# Fitting a minibinder to an HxlR-type protein

How can a small protein cover a patch of greasy side chains while accommodating the charges scattered among them? The target, an HxlR-type helix-turn-helix domain protein from Alphaproteobacteria, presents a largely helical surface where leucines, isoleucines and phenylalanines lie beside glutamates and arginines.

Target sequence: MKPRGGHISDSCRPISEILSRIGDKWTSLIITRLTEGPLRFNELKRQVHGISQKVLTATLRGLERDGFIERRVEPTVPPAVEYSLTPFGRELAEPLMALTRFALVNSQRMEAARQAYDERNGTPFTEASKPRRPMRLGMN

Starting 66-residue minibinder: SYDFSFLDGDAMAELIEALASLVRFLRRWAERPGVSEEDRRSLRDMARDLERVVDRNRRKAAEAAQ

All structures and binding effects here are computed predictions, not experimental observations. Each step mutates the template, meaning the best binder so far, and is compared with it.

## S21Y

What happens when a serine in the binder's first helix becomes tyrosine? Computed binding goes down. S21 only grazes target P95, and the tyrosine variant cannot be placed reliably on the target. The rigid ring may be difficult to fit here.

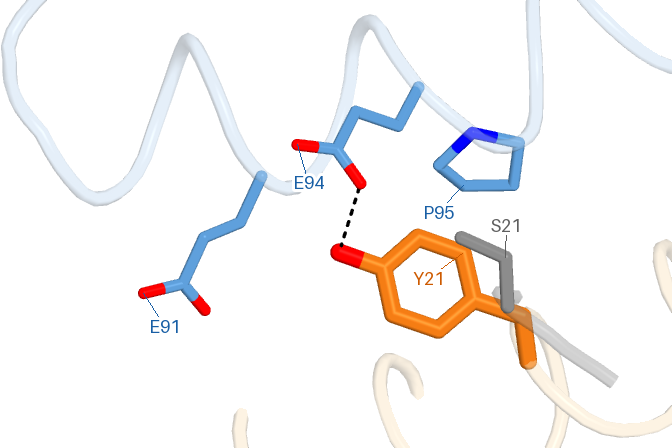
S21Y near target E91, E94 and P95, with the old side chain gray, the new one orange and target residues blue. Each close-up shows one of several predicted models, with close polar atoms joined by dashes; only those that persist from model to model count as bonds in the text.

## L19K + L26R

How do positive charges compare with two leucines in helix 1? The pair is predicted to be damaging. Binder L19 brushes target L99, while L26 rests against target I22. The variant has no dependable placement, plausibly because charges suit these nonpolar partners poorly, though neither mutation can be singled out.

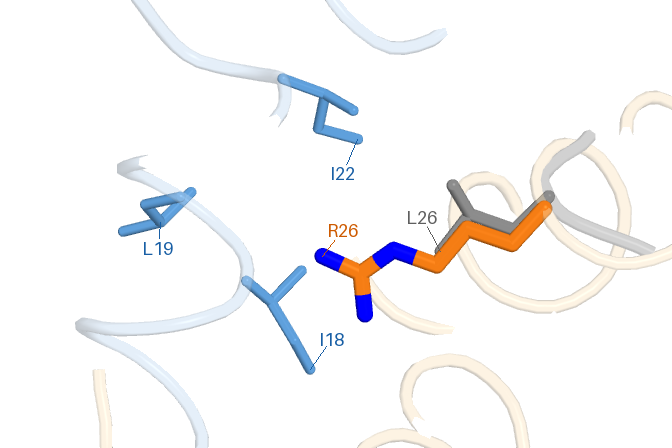
L26R, overlaid on the template's pose, near target I18, L19 and I22.

## F25M + L26A

What if two helix 1 residues shrink but stay nonpolar? Computed binding drops. Binder F25 nestles among target F68, F88, E91 and L92, and L26 meets target I22. Reduced hydrophobic coverage at either position could be responsible, but the new arrangement is uncertain.

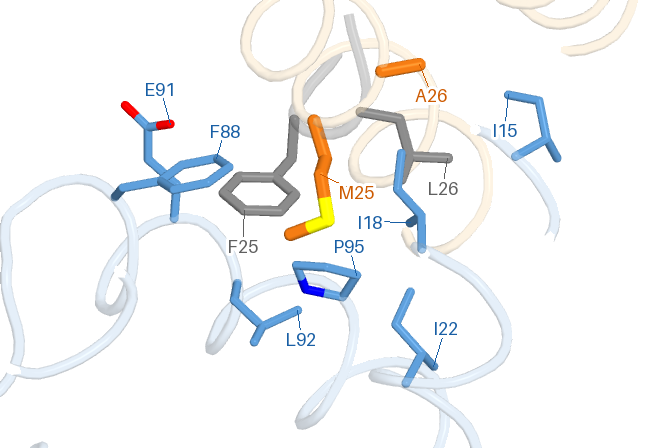
F25M + L26A near target I22, F88, E91 and L92.

## S21M

How does methionine fare at position 21? It is predicted to be advantageous, and S21M enters the template. The serine's glancing contact with target P95 becomes real packing. A flexible, nonpolar chain can probably mold itself to the proline ring in a way that tyrosine cannot.

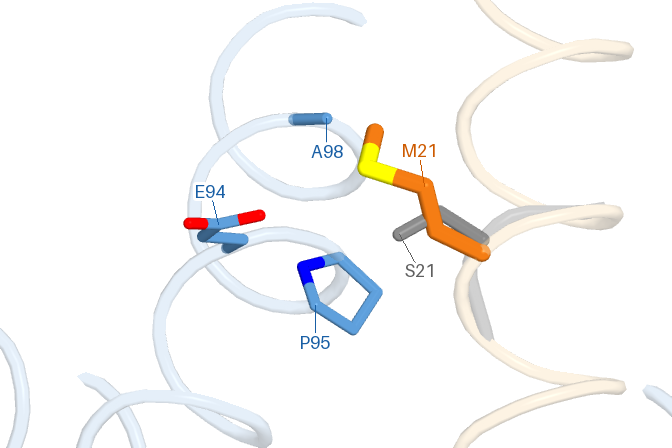
S21M beside target E94, P95 and A98.

## W29R + R32K

What follows from arginine at 29 and lysine at 32? Computed binding falls sharply. Binder W29, in helix 1, lies against target I22, F68 and F88, and the binder's loop residue R32 also meets F88. No reliable complex emerges. Trading a broad aromatic ring for a charge is a likely cause, although the lysine may contribute.

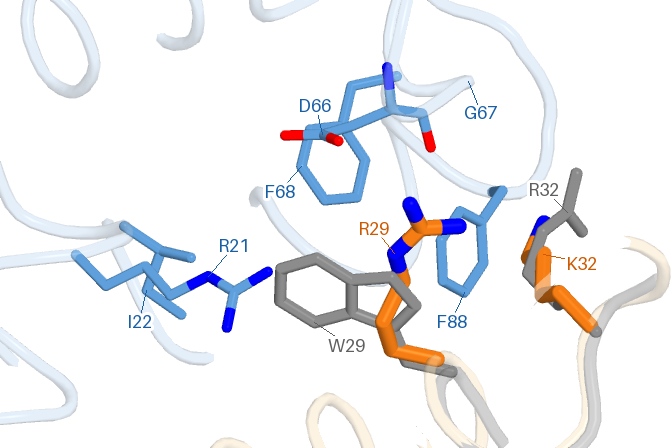
W29R + R32K, overlaid on the template's pose, near target I22, F68 and F88.

## E38D

Does shortening an acidic side chain in helix 2 matter? The mutation is predicted to be tolerated, with no clear gain, so the template keeps E38. The binder shifts, but neither residue makes a lasting contact with the target.

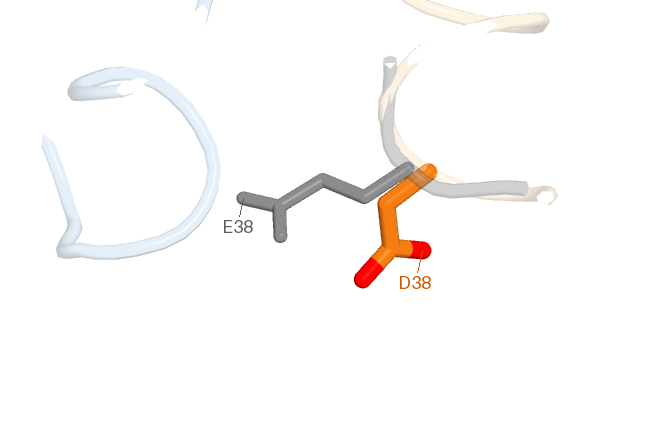
E38D, with the old binder overlaid on the new pose and no target residue close enough to draw.

## E14R + L22Q

How does helix 1 respond to arginine at 14 and glutamine at 22? Together they are predicted to be severely damaging. Binder E14 has no steady partner, whereas L22 sits against target I18 and P95. Burying a polar amide there could be costly, but the variant's placement is unresolved and the two effects cannot be separated.

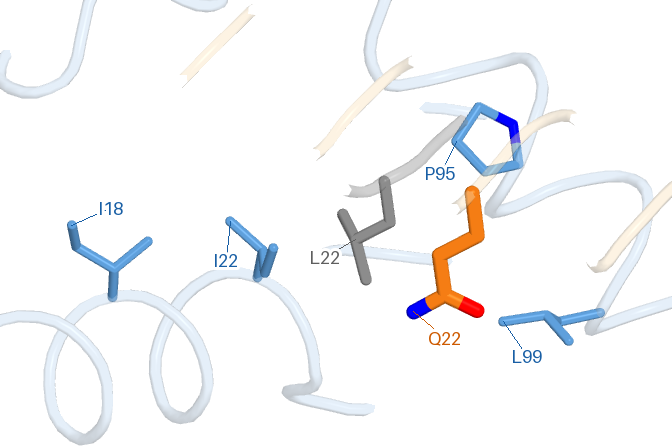
L22Q among target I18, I22, P95 and L99.

## E14L + F25Y

What about leucine at 14 with a hydroxyl added to the ring at 25? Computed binding goes down steeply, leaving no trustworthy pose. The hydroxyl may crowd the space that F25 occupies among target F68, F88, E91 and L92. E14 has no stable contact to lose, yet its replacement could also matter.

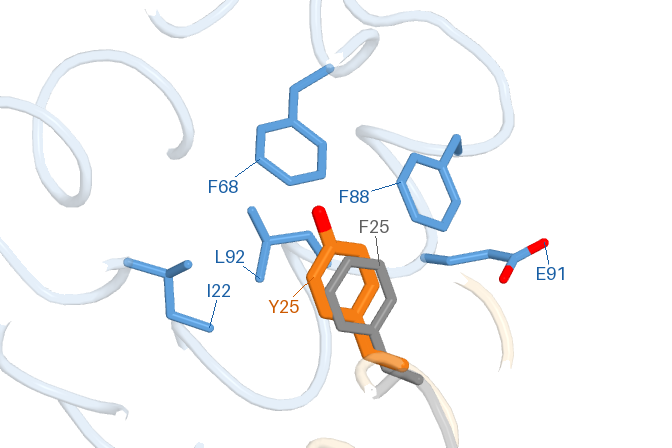
F25Y, overlaid on the template's pose, among target F68, F88, E91 and L92.

## F25Q + M46Y

What if position 25 turns polar while 46 turns aromatic? A large loss of binding is predicted. The mutations replace both the ring that meets target F68 and F88 and the helix 2 methionine that touches target I18. Lost packing or added bulk could be at fault, as the new contacts are unknown.

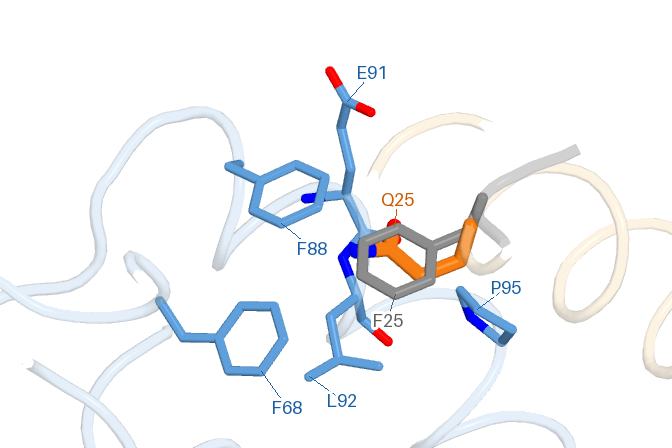
F25Q, overlaid on the template's pose, near target F68, F88 and L92.

## F25V

How does valine alone compare with F25? It is predicted to be damaging, and the variant finds no convincing position. Valine is hydrophobic but short, and its branching suits helices less well. This single mutation suggests that spanning target F68, F88, E91 and L92 takes more than greasiness.

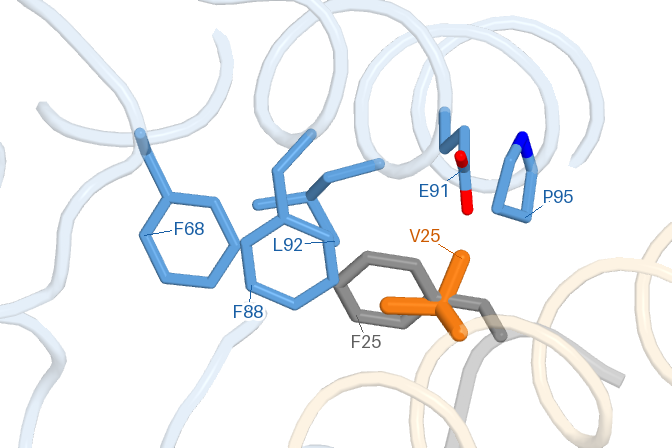
F25V among target F68, F88, E91 and L92.

## E14Q

What does removing the charge at 14 do? Computed binding holds about level, and E14 stays. Where glutamate has no steady contact, glutamine skims target F102, V105 and N106. The binder also shifts, and its W29 loses contact with target I22, so small effects may cancel.

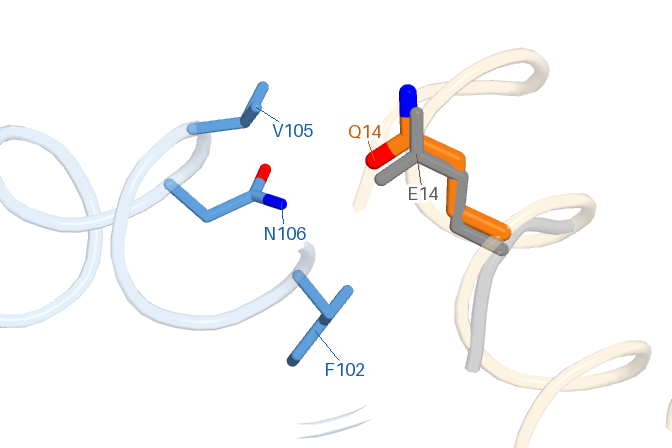
E14Q near target F102, V105 and N106, with the old binder overlaid on the new pose.

## L15N

What comes of exchanging this helix 1 leucine for asparagine? Computed binding plunges. L15 leans on the ring of target F102, and the variant cannot be positioned with confidence. A shorter, polar side chain probably covers that ring poorly and may also weaken the helix.

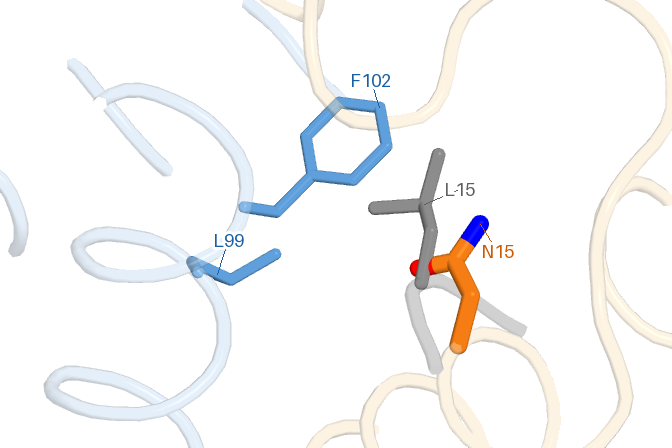
L15N, overlaid on the template's pose, near target L99 and F102.

## A18P

What does proline do at position 18 of helix 1? It is predicted to be strongly advantageous, and the template takes on A18P. Like alanine, it sits against target A98 and L99, but the pose changes. In the binder's N-terminal loop, Y2 gains packing with target I18 and a hydrogen bond to target R21, while F4 reaches target P14. Proline usually disturbs helices; here its constrained backbone may reseat the binder so that the loop fits better.

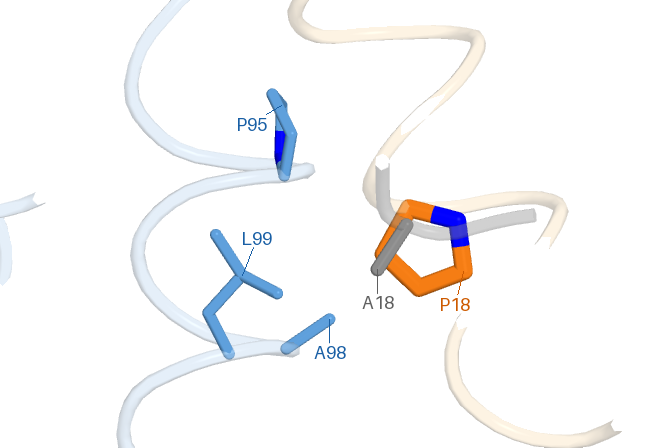
A18P near target P95, A98 and L99, with the old binder overlaid on the new pose.

## D39L

What if an aspartate in helix 2 becomes leucine? Computed binding is essentially unchanged, and the mutation is not kept. Unlike D39, the leucine reaches target M135. That gain may be offset elsewhere, since binder F6 leaves target S11 and binder E14 loses the salt bridge it now makes with target R109 in the template.

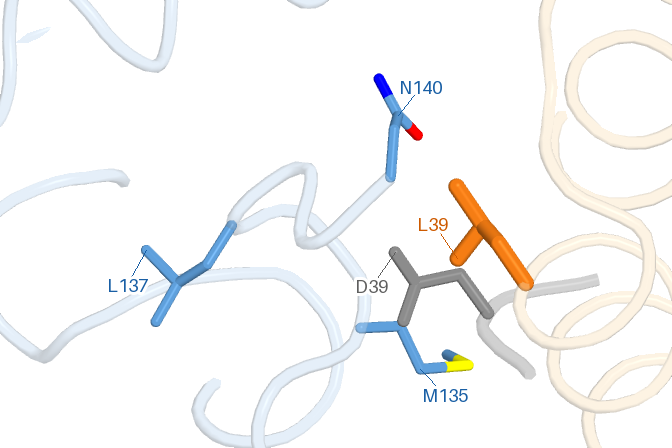
D39L near target M135, L137 and N140.

## R32Y + L50R

How do a loop tyrosine and a helix 2 arginine fare together? They are predicted to be highly damaging. Position 32 still meets target F88, but R50 gives up the leucine's contact with target I18. In the shifted pose, binder M21, F25 and R28 gain contacts, while Y2 loses target I18 and R21, and F4 loses target P14. These losses point toward L50R, though it is not tested alone.

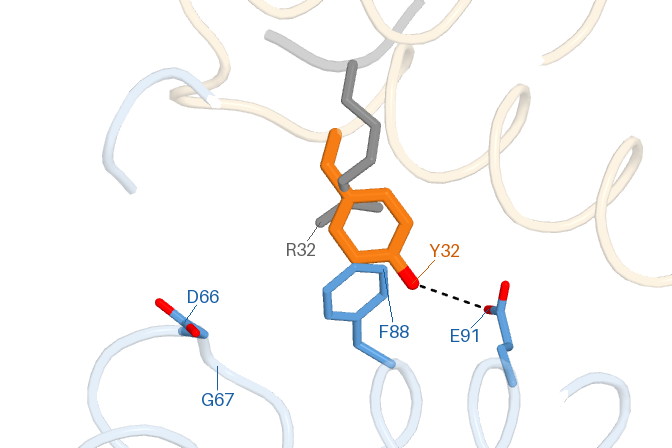
R32Y near target D66, G67, F88 and E91.

## A11L + M12A

What happens when position 11 grows and its helix 1 neighbor shrinks? Computed binding goes up, and both mutations join the template. A11 touches only target F102, whereas L11 also reaches N106, R109 and M110. Position 12 has no steady contact either way, so leucine is the likelier contributor, though this is unproven. Elsewhere, binder E14 gains a hydrogen bond to target N106, and binder F4 and M46 pick up target I18 and I22, respectively. Binder F6 and L22 let go of target P14 and I22.

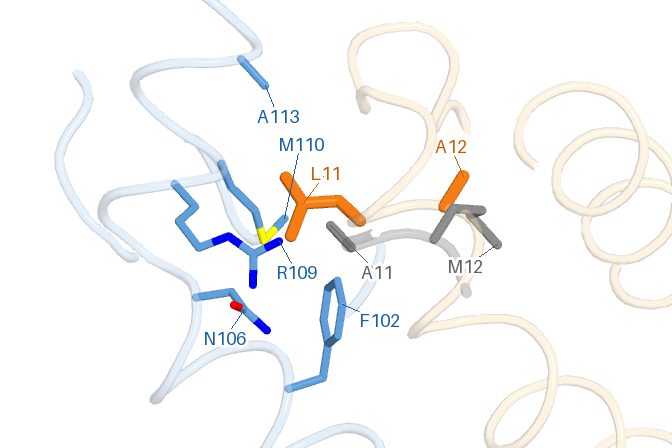
A11L + M12A near target F102, N106, R109 and M110.

## Y2K

How does lysine compare with the tyrosine in the N-terminal loop? Computed binding declines greatly. Y2 lies along target E17 and I18 and hydrogen-bonds to target R21, whereas K2 finds no lasting partner. As the binder shifts, its F4 and L50 also lose target I18, and F4 loses target P14. The tyrosine seems to anchor this whole region.

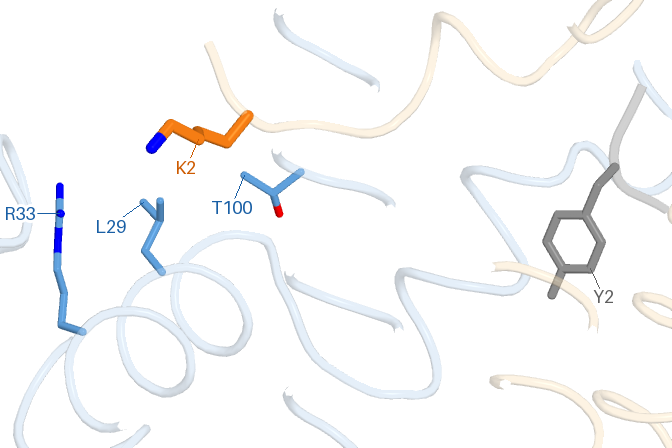
Y2K with target L29, R33 and T100, the old binder overlaid on the new pose.

## P18L

What does leucine do in place of the proline at 18? It is predicted to be very damaging, with no well-defined complex. Alanine and proline both fit against target A98 and L99, so leucine may be too large, besides removing proline's backbone constraint.

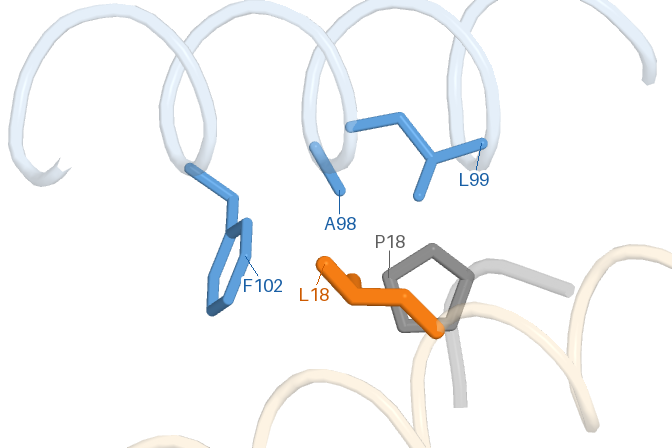
P18L beside target A98, L99 and F102.

## L11R

What if position 11 carries arginine? Computed binding goes down markedly. Of the leucine's packing partners, only target F102 remains, and the new positive charge lies close to target R109. Repulsion plausibly drives the accompanying shift. Binder L19 and V53 reach target I15 and S11, but binder Y2 loses target E17, I18 and R21.

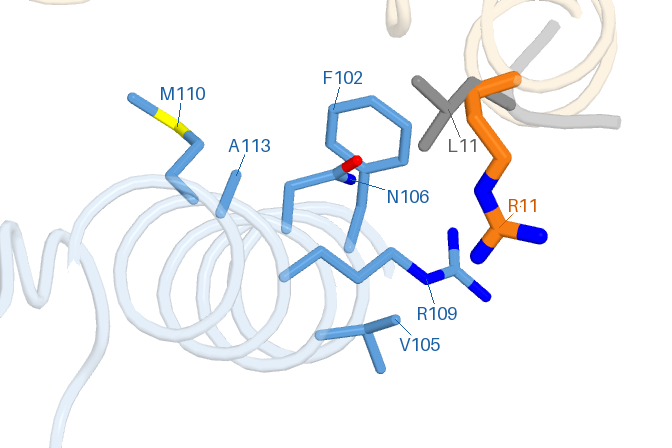
L11R near target F102, N106, R109 and M110.

## A11L + M12A + A18P + S21M

The best design carries these four mutations. It is predicted to bind far better than the starting design, and its interface is modelled with confidence.

Final sequence: SYDFSFLDGDLAAELIEPLAMLVRFLRRWAERPGVSEEDRRSLRDMARDLERVVDRNRRKAAEAAQ

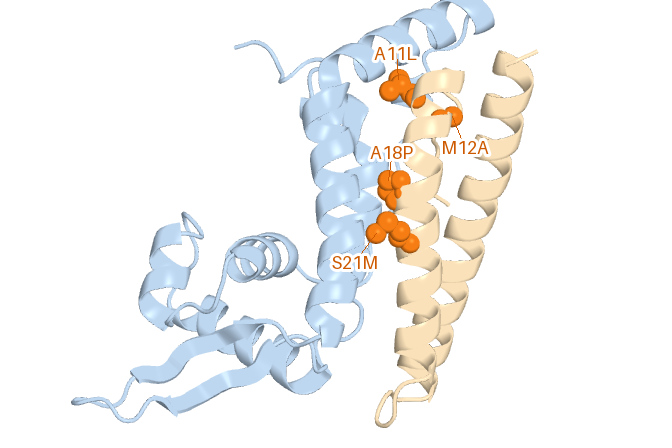
The final complex, with the target pale blue, the binder pale orange and the side chains changed by A11L + M12A + A18P + S21M as orange spheres.

## What this target wants

The predictions favor a mostly nonpolar face on binder helix 1, with each side chain sized to its site. Leucines at 11 and 15 cover target F102, a compact proline at 18 meets target A98 and L99, and flexible M21 joins L22 against target P95. Aromatic F25 and W29 cover target F68 and F88.

Around this face, binder E14 and R28 pair with target R109 and E91, although the value of these salt bridges is not established. Target I18 gathers Y2 and F4 from the binder's loop and M46 and L50 from helix 2, with Y2 also hydrogen-bonding to target R21.

Single mutations argue against positive charge at binder positions 2 and 11, a small polar residue at 15, extra bulk at 18, a rigid ring at 21 and a short side chain at 25. Paired mutations warn, less directly, against added polarity or charge at 19, 22, 25, 26, 29 and 50. The changes tried at 38 and 39 bring no predicted benefit, even when they add a contact.